Biochemist: How does a small helical binder grip a site where greasy and aromatic side chains lie among polar loops? The target is the IrrE N-terminal-like domain-containing protein from Orenia metallireducens.

Its sequence is: MRRIKHAEIEARRFLAEHRLSLPLNLEEVAKLLDTKITYASFQGDGAILYKGNKYNLIIANKNQELGQLRFNIAHEISHCLLKHEGTFFHTHPGNDKPIYEKCADTCASELLIPRLELKRKYPLFNGDVKKLKKHFMVSEKAMVTKLQILNLSYTNTFYR

The starting minibinder is: MTEKEIKEFSESFLFLLIFVKSGKYSDSEKAEKYKKPYEDFKKKYSKKELEEAVDKYIEILIS

The predicted pose of the binder on its target:
């Protein structure tokens, strides 16, 4: 609980410190964290994070829809931002540390959908999820999740 | 390690990470292509040297 709130605060601090604009440029963020993003096609969910001694590498899965792809990259970026330990010899580092995965999700959500910008845009778009998700370049699922966490009502058009 | 060796090891290692993630590490003929050079380098160099090689490879990609 305190770690999850801390992850949100750290994401917000990082955005402000580096004066990062929206929609978030994930390559720019990765560069600030000594991290390279590369792309490959593979089966499985999510991206791959390799944490080196000095530099990190993210291998993003091109088989994902753009909003999901961006979230997967932001999730791995968040492990770097929060200074979570790497995954050498393991396929998924978060299996042993589910709290770290929750923190990475929270950090990623705040990086992509900052609370203050969402509150500013929400009345302008009249709570329309389709317009909001386009603005942040995120999936409908990520957008709805963030709105629910903030107790903001929304209109959902039928959308497959 | 030479620059050629750094590149060859790092690419082999990173492709193997992809195969592990996809669940194909033990069953894929493509994984075997990268497994041999990966294992050969592990016999020739220490873990620290190999980690430094991957760091240098990534540094080049960033720059």
């Amino acid at each position: 609980m305190r770690r999850i709130k801390h992850a949100e605060i750290e994401a917000r601090r990082f955005l402000a410190e580096h004066r990062l604009s929206l929609p978030l440029n994930l390559e720019e963020v990765a560069k600030l964290l000594d991290t390279k993003i590369t792309y490959a096609s593979f089966q499985g969910d999510g991206a791959i994070l390799y944490k080196g001694n000095k530099y990190n590498l993210i291998i993003a899965n091109k088989n994902q829809e753009l909003g999901q792809l961006r979230f997967n990259i932001a999730h791995e970026i968040s492990h770097c931002l929060l200074k979570h330990e790497g995954t050498f010899f393991h396929t998924h580092p978060g299996n042993d540390k589910p709290i770290y995965e929750k923190c990475a999700d929270t950090c990623a959500s705040e990086l992509l959908i900052p609370r203050l910008e969402l509150k500013r845009k929400y009345p302008l778009f009249n709570g329309d999820v389709k317009k909001l998700k386009k603005h942040f370049m995120v999936s409908e699922k990520a957008m709805v999740t963030k709105l629910q966490i903030l107790n903001l009502s929304y209109t959902n058009t039928f959308y497959r | 390690m030479t620059e050629k060796e750094i590149k060859e090891f790092s690419e082999s290692f990173l492709f193997l990470l992809i195969f592990v993630k996809s669940g194909k590490y033990s069953d894929s003929e493509k994984a075997e292509k990268y497994k041999k050079p990966y294992e050969d380098f592990k016999k020739k160099y220490s873990k620290k040297e190999l980690e430094e090689a991957v760091d240098k490879y990534i540094e080049i990609l960033i720059s």

Structural biologist: It has to cover nonpolar surface without leaving polar groups buried and unpaired. Every structure and binding effect discussed here is computed rather than measured. Each mutant is compared with the parent, meaning the best design so far.

Biochemist: What does K47Y/E59D do in the binder's third helix?

Structural biologist: It is predicted to bind worse. In the parent, K47 rests against target F89 and E59 against target Y55. The mutant cannot be placed reliably, so neither the new ring nor the shorter acid can be singled out.

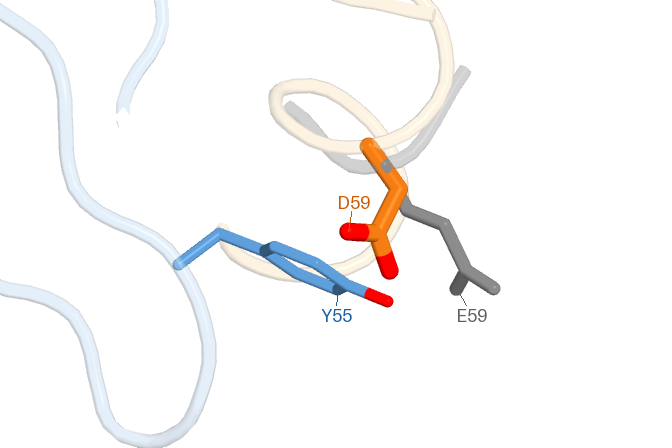
E59D beside target Y55, overlaid on the parent's pose, with the old side chain gray, the new one orange and target residues blue. Dashes in these pictures mark polar contacts in a single prediction; the text counts only contacts that most of the models share.

Biochemist: And L17F/V54M, in the first and third helices?

Structural biologist: This pair is predicted to stabilize the complex, and the mutant becomes the parent. Both positions keep target Y50, while F17 adds target I48 and F89, and M54 adds target F88. The larger side chains probably fill this aromatic patch more fully.

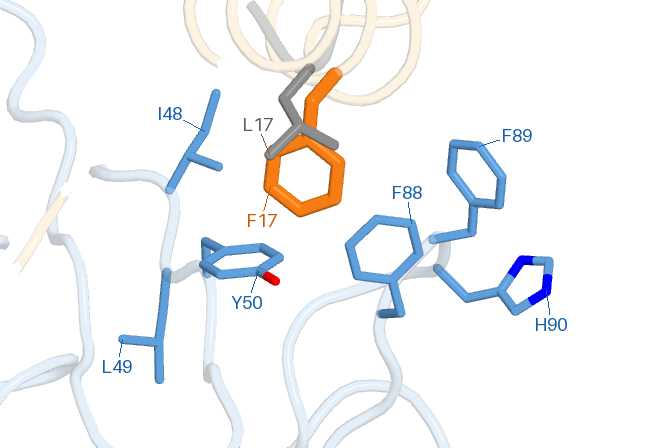
L17F with target I48, Y50, F88 and F89.

Biochemist: What about I18D/E59M?

Structural biologist: It underperforms badly in silico, with no dependable placement. The parent's I18, on the first helix, nestles among target F42, I48 and I59, where a charge is probably costly. Methionine also cannot replace the hydrogen bond from E59 to target Y55.

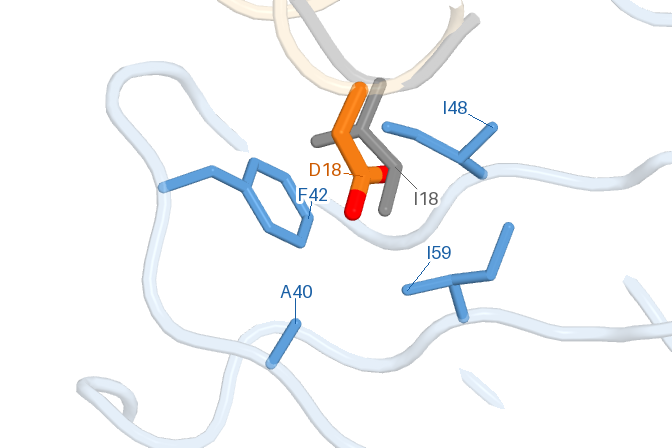
I18D on the parent's pose, among target F42, I48 and I59.

Biochemist: How does F9T/I18T/K24E/M54Q fare?

Structural biologist: It is predicted to be strongly deleterious, and its position is uncertain. Polar groups replace both I18 and M54, which covers target Y50 and F88, so lost hydrophobic contact is plausible. The charge also reverses at loop residue K24, beside target Q43; F9 has no steady partner.

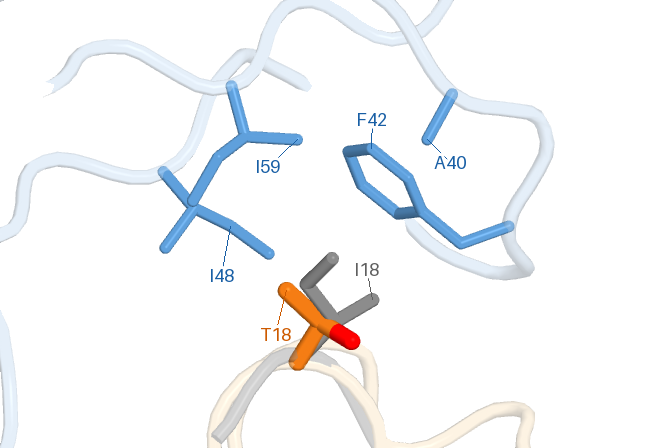
I18T on the parent's pose, near target F42, I48 and I59.

Biochemist: What happens with S26R/I58E?

Structural biologist: Predicted binding is far worse, with no trustworthy arrangement. Loop residue S26 makes no lasting contact, but I58, on the third helix, fits against target Y50, Y55, N56 and L57. Burying an acid there seems the likelier problem.

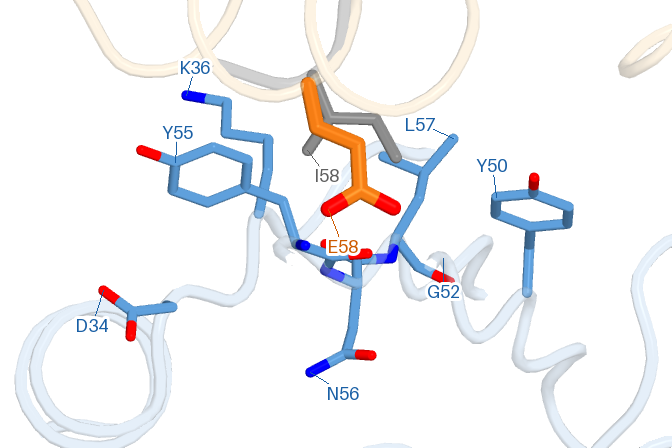
I58E on the parent's pose, with target Y50, Y55, N56 and L57.

Biochemist: And the arginines of I18R/K21R?

Structural biologist: They are predicted to destabilize the complex greatly, leaving its geometry unresolved. The parent's K21 lies along target I48 and T91, and arginine keeps its charge. At position 18, however, arginine probably brings unwelcome bulk and charge to a greasy patch.

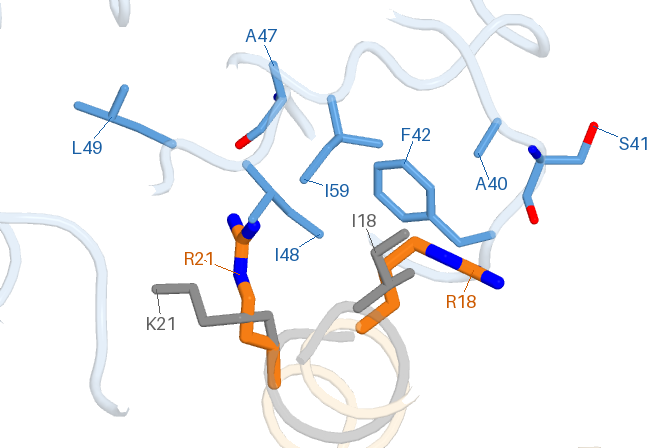
I18R/K21R on the parent's pose, with target F42, I48 and I59.

Biochemist: What of L50V/L61P?

Structural biologist: It underperforms severely in silico and has no convincing fit. In the parent, L50 only grazes target F88, while L61 leans on target K36. Proline lacks a backbone amide hydrogen and may disturb the end of the third helix.

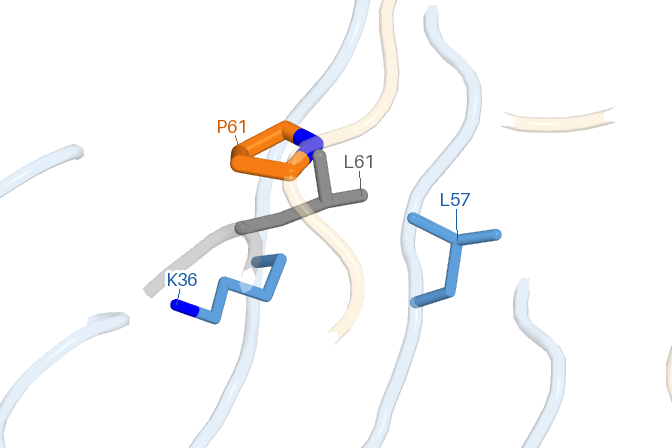
L61P near target K36 and L57.

Biochemist: How about I18V/Y38R?

Structural biologist: It is predicted to bind far worse, with no reliable model to explain why. Valine may reach target F42, I48 and I59 less well. Alternatively, replacing Y38, which only skims target F89 from the second helix, may upset the binder's fold.

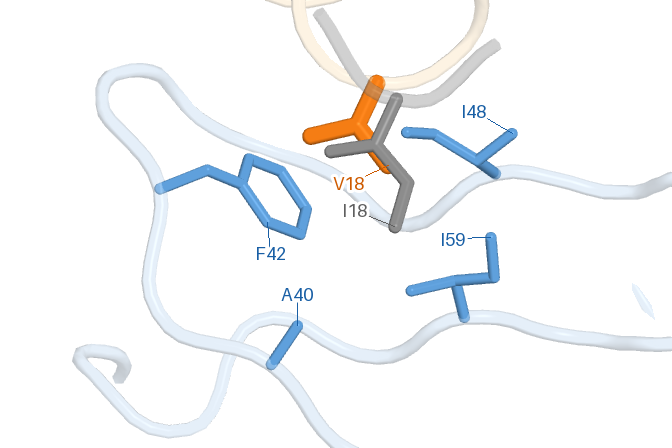
I18V with target A40, F42, I48 and I59.

Biochemist: What does M54F/D55R do?

Structural biologist: The pair is predicted to be highly deleterious. The parent's D55 hydrogen bonds to the backbone of target N53, K54 and Y55, whereas R55 merely brushes target Y50. F54 trades target Y50 for F89, and the binder shifts, suggesting that it has lost an anchor.

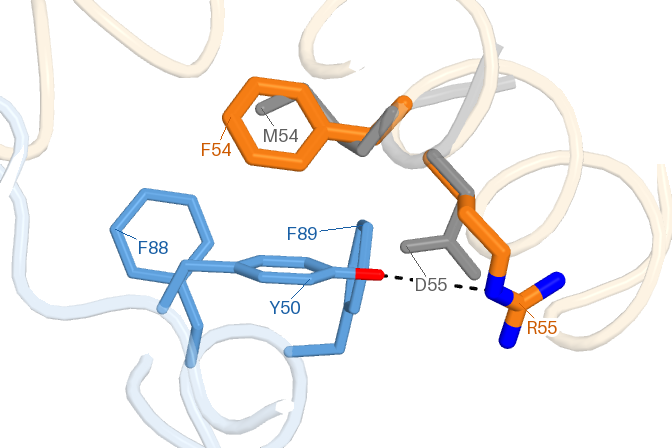
M54F/D55R with target Y50, F88 and F89, the parent overlaid on the new pose.

Biochemist: And F13Y/E59Q?

Structural biologist: That mutant underperforms in silico. Q59 preserves the hydrogen bond to target Y55, while Y13, on the first helix, keeps target Y50 and F89 but loses F88. The added hydroxyl may suit this aromatic cluster poorly.

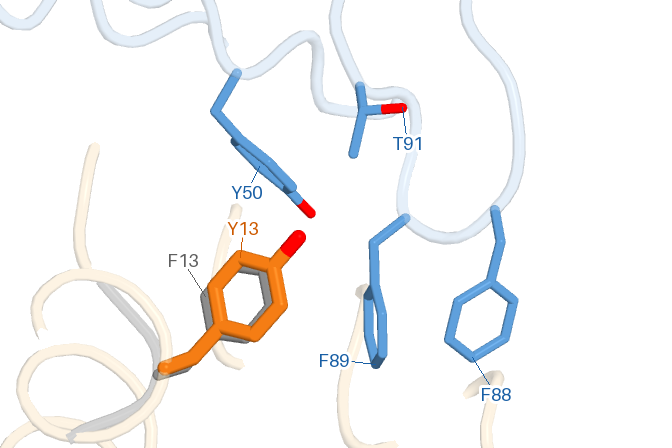
F13Y with target Y50, F88 and F89.

Biochemist: What about F17M/I18L/D55N/I58K?

Structural biologist: Together they are predicted to destabilize the complex severely, and no placement is credible. They alter the contacts around target Y50, F42 and the N53 loop at once. A charge replacing nonpolar I58 is one suspect, but the effects cannot be separated.

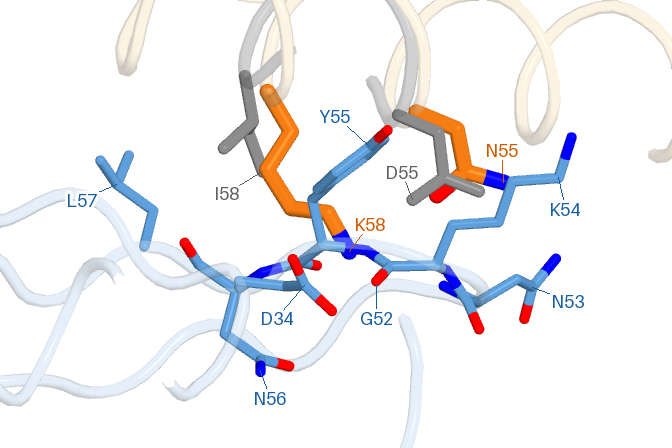
D55N/I58K on the parent's pose, with target N53, K54, Y55 and L57.

Biochemist: How does E51L/I58K compare?

Structural biologist: It is predicted to bind much worse, again without a settled orientation. Leucine cannot make the hydrogen bond from E51 to target N53. Still, this and the earlier mutants suggest that position 58 tolerates neither sign of charge.

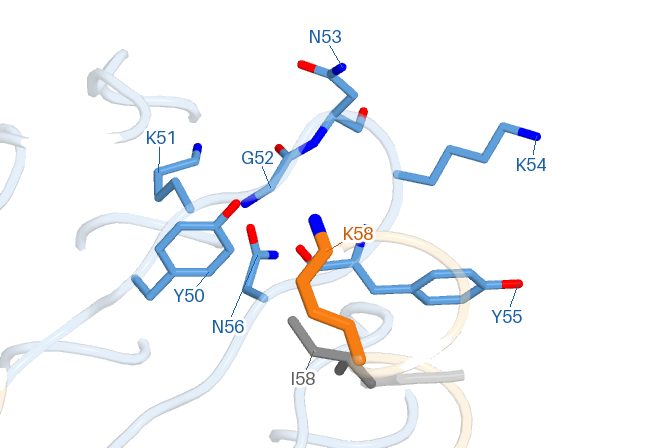
I58K on the parent's pose, near target Y50, Y55 and N56.

Biochemist: What happens with S22T/I62L?

Structural biologist: It outperforms the parent in silico and takes its place. T22 touches target F42 as serine does. L62 keeps target K36 and Y55 but loses D34 and T35, and binder E59 loses its hydrogen bond. These contacts do not explain the gain.

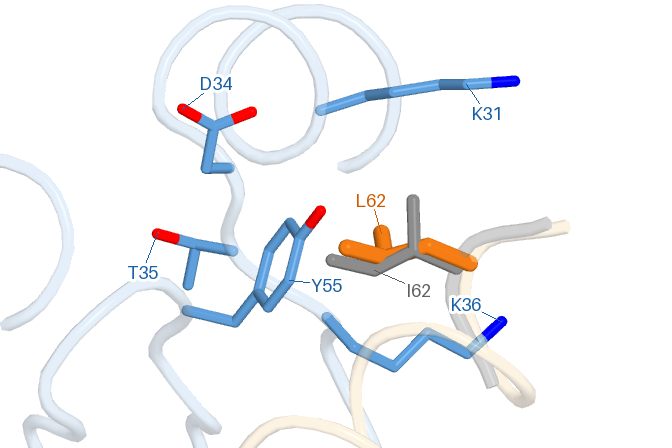
I62L with target D34, T35, K36 and Y55.

Biochemist: And K21Q/S26Y/D55Y/L62D?

Structural biologist: The set is predicted to be deleterious. The binder's new Y55 still hydrogen bonds to the target's loop backbone, Y26 meets target Q43, and D62 forms a salt bridge with target K36. But Q21 loses target T91, and the binder shifts, pulling L14 off target L57 and I58 off target Y50 and Y55. The lost packing may outweigh the gains.

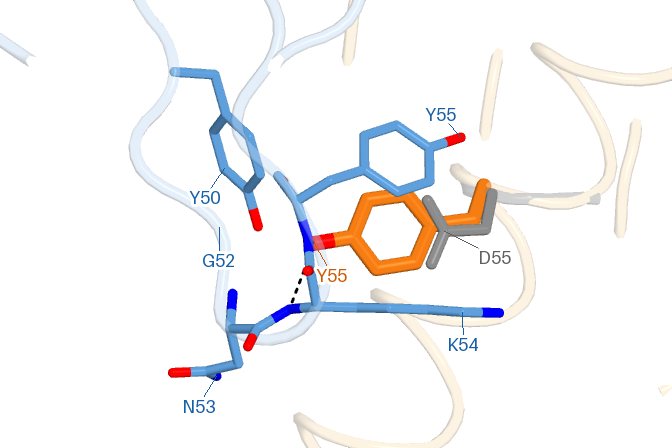
D55Y with target N53, K54 and Y55, the parent overlaid on the new pose.

Biochemist: What does K21A/E51D do?

Structural biologist: It is predicted to be neutral, so the parent stays. Alanine gives up target I48 and the hydrogen bond to target T91, while either acid at position 51 hardly reaches target N53. The lysine's contacts appear dispensable.

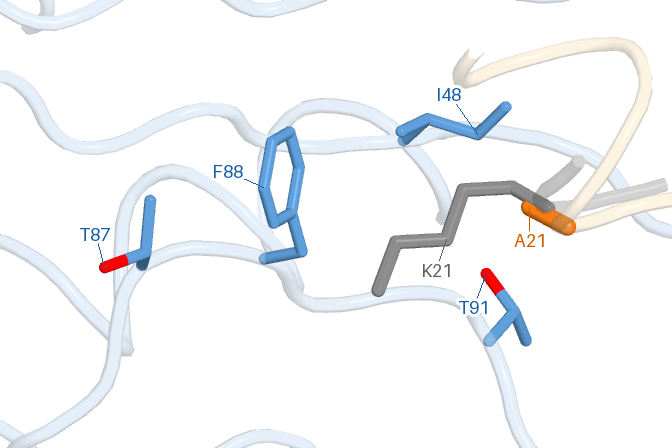
K21A with target I48 and T91.

Biochemist: How about E51R/D55N?

Structural biologist: Predicted binding is worse. R51 gains a hydrogen bond to target N53, but N55 keeps backbone bonding only to target K54, and binder K21 loses its contacts. Aspartate, with both oxygens able to accept hydrogen bonds, may match this loop better.

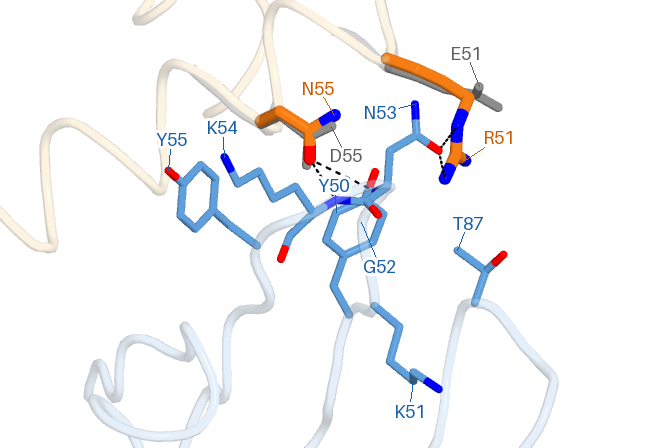
E51R/D55N with target N53, K54 and Y55.

Biochemist: What of L14P/K21A/M54Q/L61F?

Structural biologist: It underperforms heavily in silico, and where it sits is unclear. The parent's L14 touches target L57 from within the first helix, which proline could break. Altering M54 against target Y50 and L61 against target K36 may also contribute.

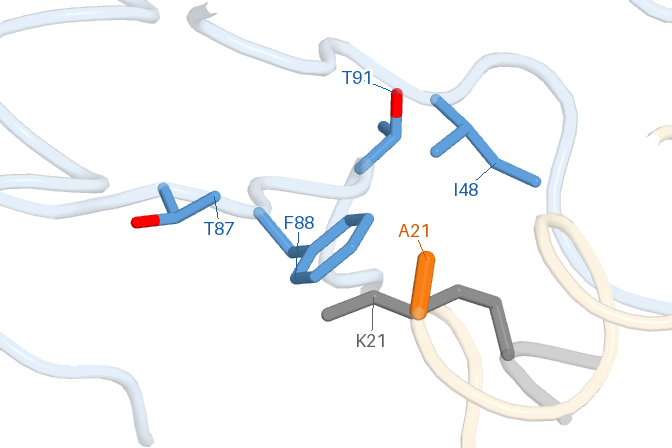
K21A near target I48, T87, F88 and T91.

Biochemist: And F15D/F17M/K21A/E59K?

Structural biologist: This combination is predicted to be beneficial and becomes the parent. M17 keeps target Y50 and exchanges target I48 for I59 and F88, while A21 meets target I48 and H90. Binder L14 also reaches target I59, though I18 loses target I48. K59 stays against target Y55, and D15 has no steady partner. Flexible methionine and small alanine may let the helix settle better, but no single change can be credited.

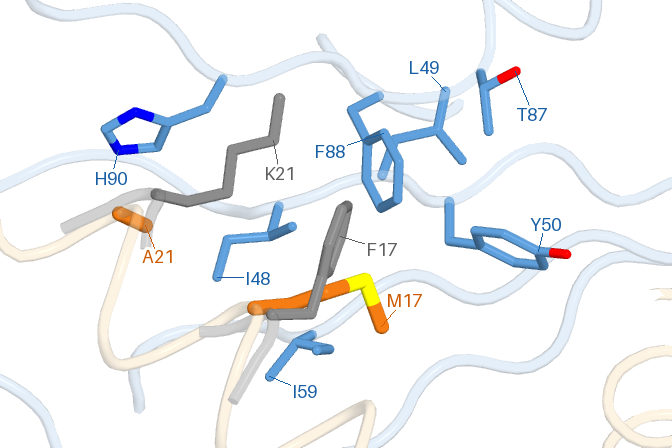
F17M/K21A with target I48, Y50, I59, F88 and H90.

Biochemist: What about I58V/L61F?

Structural biologist: It is predicted to destabilize the complex. V58 gains target K36 but loses Y50 and N56, while binder F61 and L62 both come away from target K36. Valine may be too short and phenylalanine the wrong shape.

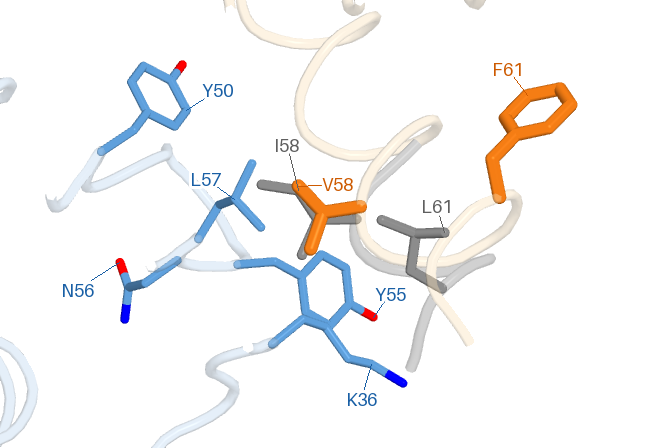
I58V/L61F with target K36, Y50, Y55, N56 and L57.

Biochemist: Which design comes out best overall?

Structural biologist: The one carrying F15D/L17M/K21A/S22T/V54M/E59K/I62L relative to the start. It is predicted to bind far better than the starting design, and its interface is modelled with confidence.

Its sequence is: MTEKEIKEFSESFLDLMIFVATGKYSDSEKAEKYKKPYEDFKKKYSKKELEEAMDKYIKILLS

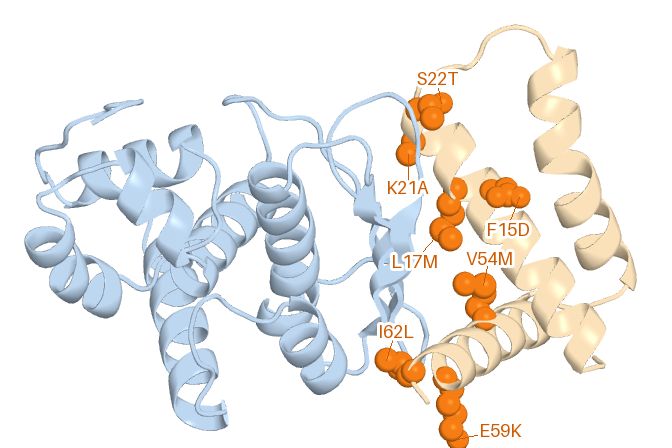
The final complex, with the target pale blue, the binder pale orange and side chains that differ from the start as orange spheres.

Biochemist: So what does this target want from a binder?

Structural biologist: The predictions favor a nonpolar face spanning the first and third helices. Binder F13, M17 and M54 gather around target Y50, with F13 and M17 also reaching target F88. L14 covers target L57 and I59, and I18 covers target F42 and I59. I58 fits against target Y50 and Y55 through L57, while L61 and L62 rest on target K36. Alanine is enough at binder position 21. For the polar edge, the models favor aspartate at binder position 55, bonding to the backbone of target N53 through Y55.

They disfavor polar or charged residues at binder positions 18 and 58, where isoleucine remains the safest choice, as well as proline in the contacting helices and new polar bonds that come at the expense of packing. Because every mutant combines changes, these preferences for individual positions remain inferences.